Variants of a helical minibinder against DAD3

The site on DAD3, a DASH complex subunit from Eremothecium gossypii, posed a problem of mixed chemistry. Its helices presented long stretches of leucine, isoleucine and valine, interrupted by lysines and glutamates, so a binder had to cover an extended nonpolar surface while accommodating the charges along it. Binding was never measured, and all the structures and outcomes here were computed.

Target sequence: MSDALSTLQRSVLEKYRTLADCLHELNDTLVELNTDSDTNPEQVLAQMREIEVKIALVGTLLKGSVYSLVLQRNMGKQAPGGKAK

Starting binder, 94 residues in three helices: MSEVLRKAGKILGLAIEVFEDNIELLRLSGASDKDIQEVKKQTQKLMEEKISKVLAAISSEGNTAESKIKRIQDYVKEFQEYVKLNQELLIAQL

Here is the predicted structure of the unmutated complex.
């Protein structure tokens, strides 16, 4: 019986866990920028456009991923790989 | 700051991988090519709309690094909640 679906589901859960960790690390880095007087504000501004564009793309991809998962659930195909019960 | 850029890029790469994997999950669940293309099209429209709004905001809001960093922090908080939602939805299907 094919388990390709469940294998991929587990892989995606690991990537979400890595994403959560990376977002936490990014937040910590941003807090340091706000409190670190060594950070050059002009240098920050020079890089901000590229960062904001990347961040915006992340948001739309995460929303698209939610839409895909919601559509999956609504299809009612919780048994297409049908375990031979 | 170059550390922030590198981390944003890593997060973007993971978000792309996850989106592509979710498309494959949708296909494995029995979705038609038409359904798959509709999801991709809607995501692309969201991306184009968001990019346009971000570029406009960069042009029209205050130029302080502090205000821009705060905007990114707000996005990161929003994304953390989306990641939790995606995890919950996926776990519910297991």

Each mutant was built on the baseline, the best design up to that point, and compared with it. All mutations were in the binder.

The pair D21->Q and L26->Y was predicted to be probably detrimental to binding. Binder D21 had formed a salt bridge with target K15, which glutamine traded for a hydrogen bond to target S11. The tyrosine left target L71 for L69 and R73, bonding to the backbone of the latter. These neutral hydrogen bonds may not have repaid the lost ion pair, and the baseline stood.

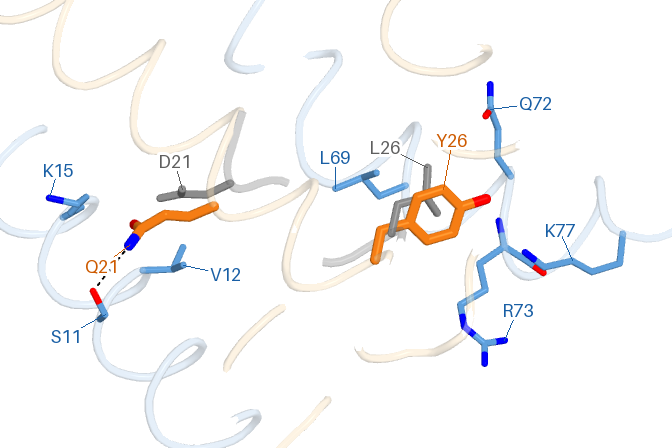
D21->Q and L26->Y near target S11, K15, L69 and R73, with old side chains gray, new ones orange and target residues blue. Each close-up shows one of several predicted models, with close polar atoms joined by dashes; the text goes by what most predictions agree on, which may be fewer bonds.

Following N63->Y and Y75->M, the binder was expected to bind about as strongly as before. The new loop tyrosine rested on target L45, which asparagine had only grazed, and hydrogen-bonded to its backbone. Methionine took over the old ring's contact with target I55. The extra loop contact brought no evident advantage, and neither mutation was kept.

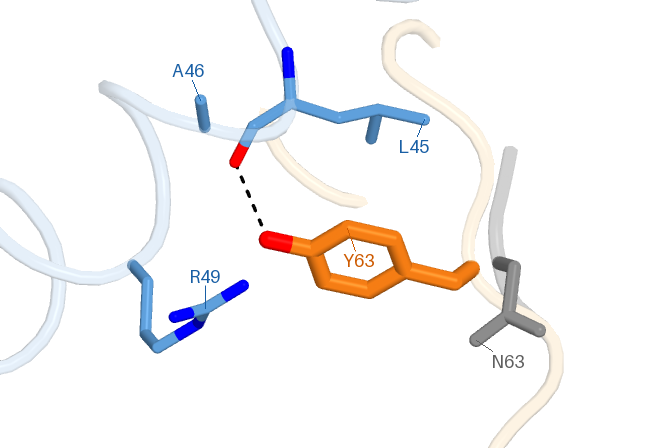
N63->Y beside target L45, A46 and R49.

Predicted affinity with M1->V and L5->V was essentially unaltered. Binder M1 had lain against target L33, V44, Q47 and M48, whereas valine found no lasting partner. At position 5, valine retained target E50 and I51 but lost K54. Binder S2 picked up a hydrogen bond to target Q47, perhaps compensating. The baseline stayed.

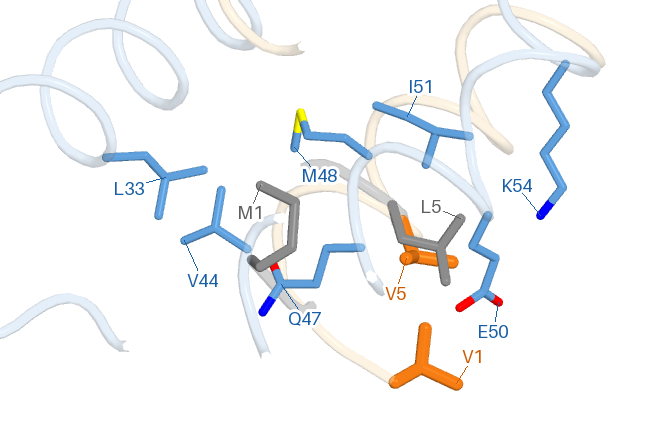
M1->V and L5->V with target L33, V44, Q47, M48, E50, I51 and K54.

For I16->L with Q93->Y, the computed call was probably weakened binding. Leucine made firmer contact with target L61. Tyrosine reached target Q9, Q72 and R73 but gave up the glutamine's hydrogen bond to the backbone of target L69. An amide may fit that spot better than a bulky ring, though the two mutations were not separated. Both were dropped.

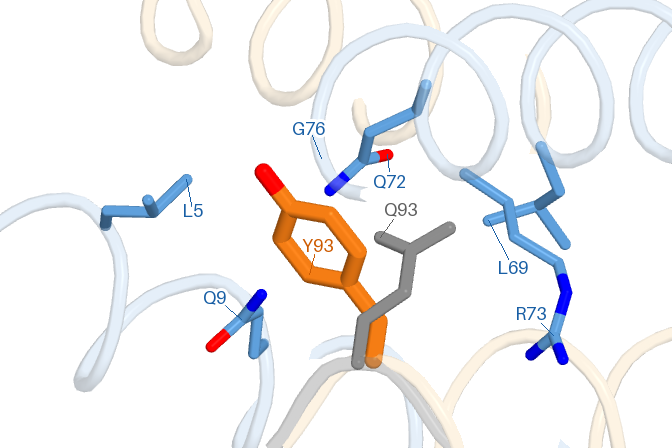
Q93->Y among target Q9, L69, Q72 and R73.

The predicted outcome of M1->S with Y75->F was a gain of affinity. Serine abandoned the methionine's nonpolar contacts and only brushed target Q47, while phenylalanine sat on target I55 as tyrosine had. Removing a hydroxyl beside a nonpolar side chain could lower the cost of burial, but the contacts did not explain the gain. This mutant became the baseline.

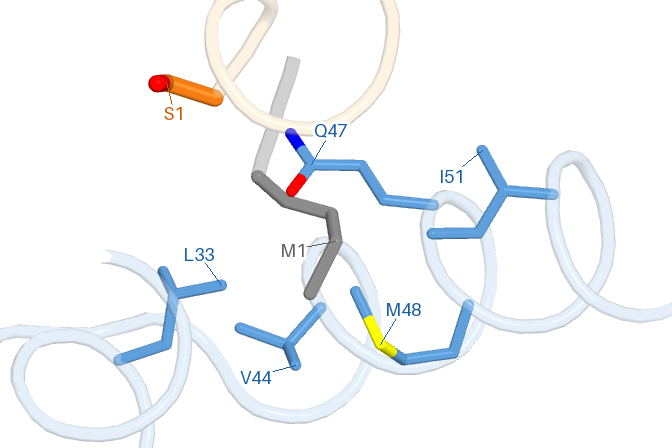
M1->S near target L33, V44, Q47 and M48.

Introduced into that baseline, S1->N and L28->I produced a loss in modelled binding. Asparagine had no persistent contact, and isoleucine kept target L5 while adding target M1. Elsewhere, binder V4 lost target M48, binder L5 lost target I51, and binder N22 lost a backbone hydrogen bond to target Q72. The cost may have lain in those shifts, although other hydrogen bonds appeared. The pair was discarded.

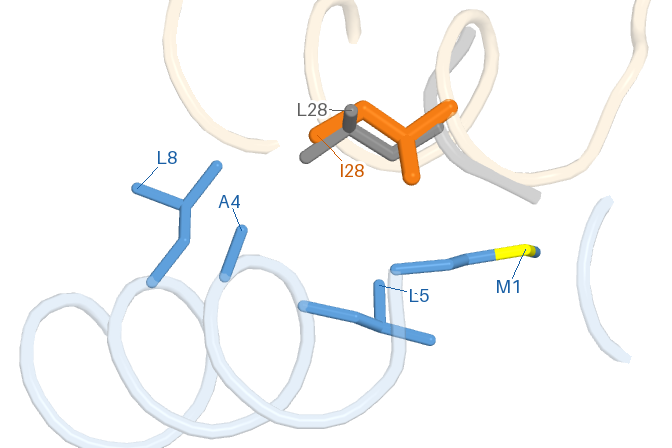
L28->I beside target M1, A4, L5 and L8.

E17->D together with Y82->W was predicted to be roughly neutral. Aspartate, one methylene shorter, lost the glutamate's salt bridge to target K15. Tryptophan kept the tyrosine's contacts with target L62 and K63 and extended to V66. Either the effects cancelled or neither mattered much, and the baseline was retained.

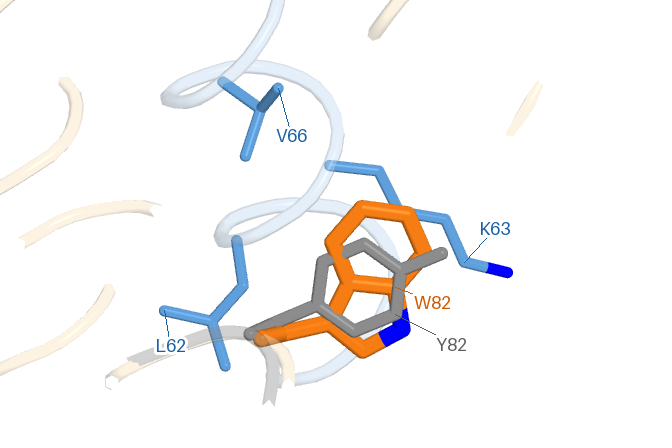
Y82->W against target L62, K63 and V66.

After L5->E and L25->M, the binder was predicted to bind more strongly. Glutamate still touched target I51 and formed a salt bridge with target K54, despite lying near the like charge of target E50. The longer, flexible methionine added target L5 and V12 to the leucine's contacts with target L8 and Q9. Either charge pairing or wider nonpolar coverage could have helped, and both mutations were carried forward.

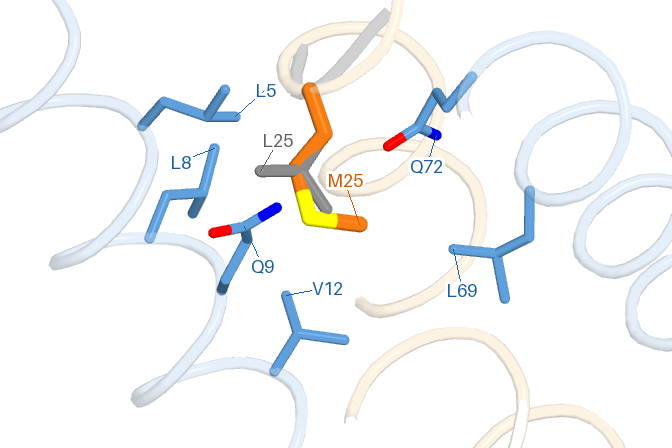
L25->M among target L5, L8, Q9 and V12.

With E38->K and K68->S, computed affinity was about the same. Binder position 38 had no stable partner with either charge. At 68, serine lost target L45, kept target M48 and replaced a salt bridge to target E52 with a hydrogen bond. A small hydroxyl thus seemed an adequate partner for that carboxylate, but this mutant was not adopted.

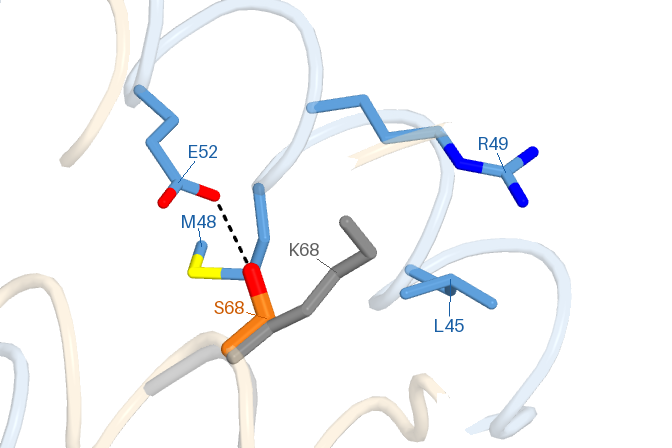
K68->S near target L45, M48 and E52.

The prediction for S2->Y with D21->W was weaker binding than the baseline. Tyrosine lost the serine's contact with target Q47. Tryptophan spread over target L8, S11, V12 and K15 but could not form the aspartate's salt bridge. As with glutamine earlier, this suggested that the charge at binder position 21 was worth more than extra contact, although each replacement came with a second mutation. The baseline held.

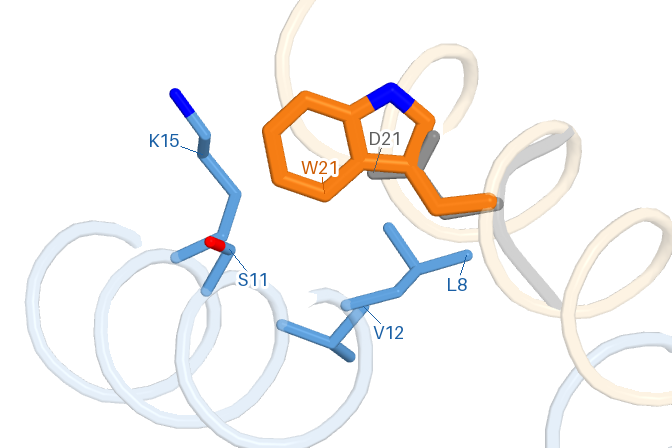
D21->W against target L8, S11, V12 and K15.

For M47->Q with F79->A, no appreciable change in affinity was predicted. Glutamine kept target L57 but let go of T60. Binder F79 had touched target L23, I55, V58, G59 and L62, and alanine reached only L23. The contacts gave no clear reason why removing so much nonpolar surface was tolerated. The pair was set aside.

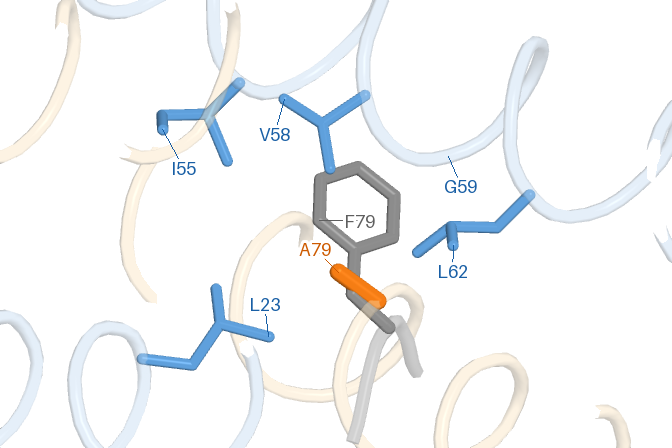
F79->A with target L23, I55, V58, G59 and L62.

Placed in the baseline, L12->Y and Y82->Q produced no net change in expected binding. Tyrosine at 12 kept target K54, L57 and V58 and added L61, while glutamine at 82 held target L62 but lost K63. A gain on one helix may have balanced a loss on another, and neither mutation went forward.

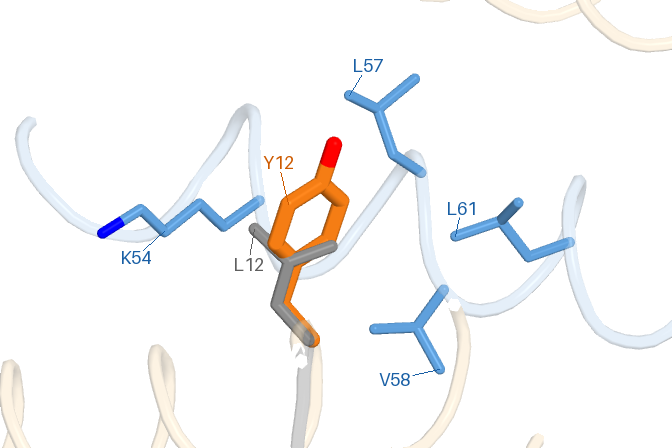
L12->Y beside target K54, L57, V58 and L61.

Combining K68->S with F79->A was predicted to be slightly beneficial. Serine again hydrogen-bonded to target E52, and alanine again touched only target L23. Between them, binder R71 gained packing against target E52, and binder F75 against target E52 and A56. Two smaller side chains may have let the third helix settle differently, since each had appeared in a neutral mutant with another partner. This became the baseline.

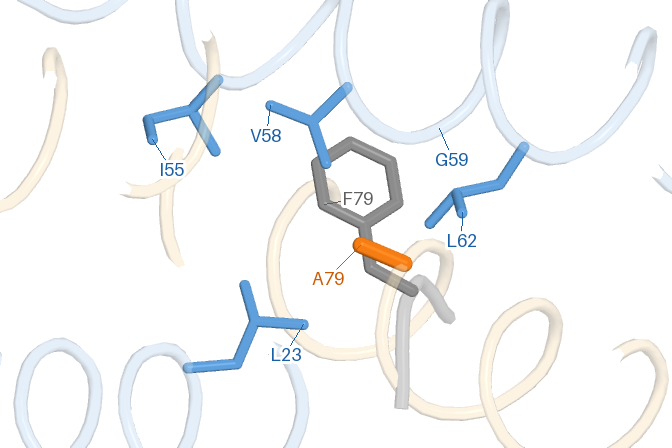
F79->A, made alongside K68->S, with target L23, I55, V58 and L62.

Following I51->Y and I91->M, modelled binding was about as strong as before. Tyrosine lay on target V53 where isoleucine had touched target L57, and methionine preserved the contact with target L13. Both amounted to exchanging one nonpolar contact for another, which may be why little changed. Neither was kept.

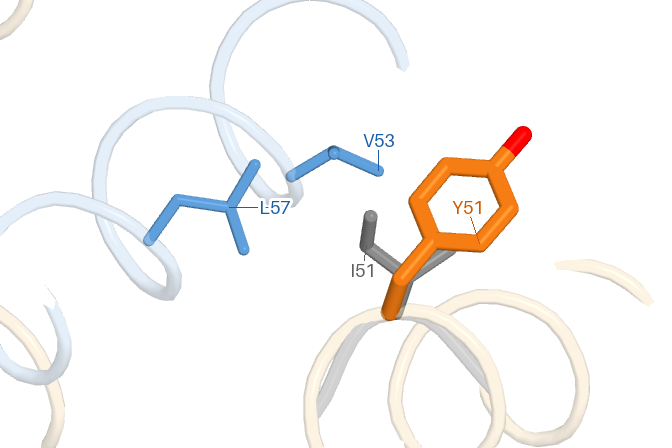
I51->Y near target V53 and L57.

Predicted affinity for M25->I with F75->Y was effectively unaltered. Isoleucine held target L5, L8 and Q9 but lost V12 and Q72, and tyrosine matched the phenylalanine's contacts with target E52, I55 and A56. The baseline stayed, and the result cautioned against crediting the earlier gains to binder M25 or F75 alone.

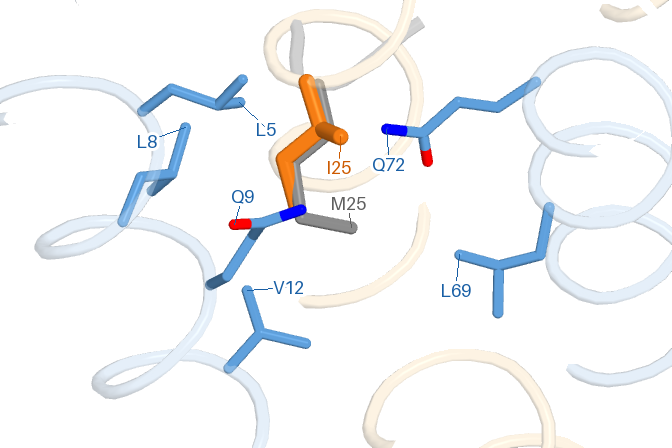
M25->I among target L5, L8, Q9, V12 and Q72.

For M25->I with Q93->N, the computed call was no real change from the baseline. Isoleucine lost only target V12 this time. Asparagine preserved the hydrogen bond to the backbone of target L69, added one to target Q72 and touched target R73, consistent with an amide suiting this position. The pair was not adopted.

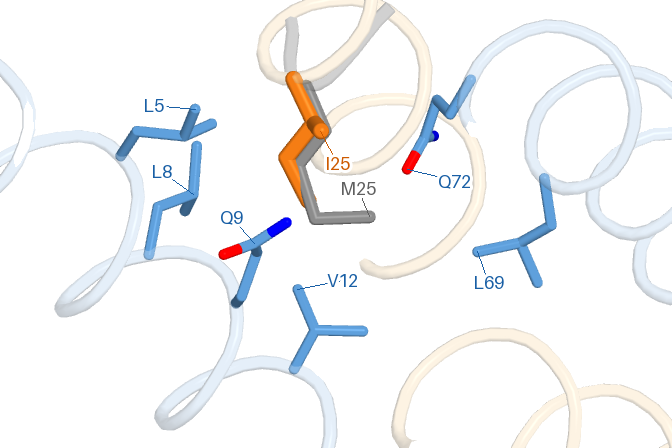
M25->I, made alongside Q93->N, with target L5, L8, Q9, V12 and Q72.

The best design therefore carried M1->S, L5->E, L25->M, K68->S, Y75->F and F79->A. It was predicted to bind far better than the start, with a confidently modelled interface.

Its sequence: SSEVERKAGKILGLAIEVFEDNIEMLRLSGASDKDIQEVKKQTQKLMEEKISKVLAAISSEGNTAESSIKRIQDFVKEAQEYVKLNQELLIAQL

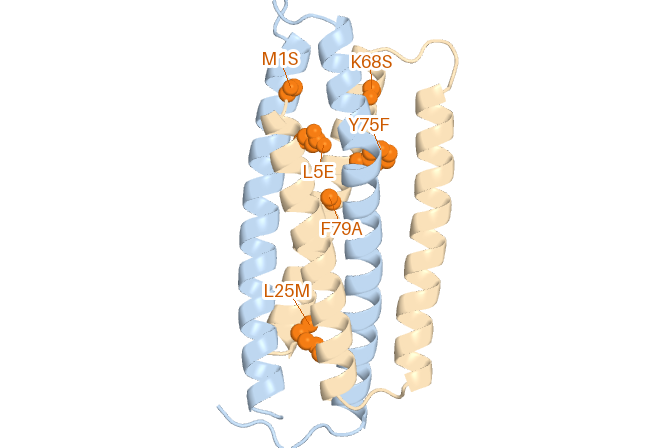
The whole final complex, with the target pale blue, the binder pale orange and the side chains that differ from the start as orange spheres.

The predictions favored a binder whose first and third helices laid nonpolar side chains along the target. Binder I11, A15, V18, I72, V76, V83 and L90 covered target residues including Y16, L23, L26, I55, V58 and L62, while binder N22 and N86 hydrogen-bonded to target Y16. These positions were never varied, so their importance was inferred from the structures alone.

Among the varied binder positions, the predictions favored aspartate at 21 for target K15, an amide at 93 for the backbone of target L69, methionine or isoleucine at 25, and an aromatic ring at 75 over target I55. Serine at 1 and glutamate at 5 accompanied gains, although the glutamate's salt bridge was absent from the final model, and small residues at 68 and 79 were slightly favored together. Because mutations came in pairs, each assignment remained tentative. The changes to avoid, by these predictions, were removing the charge at 21, pairing asparagine at 1 with isoleucine at 28, and probably replacing the amide at 93 with a large ring.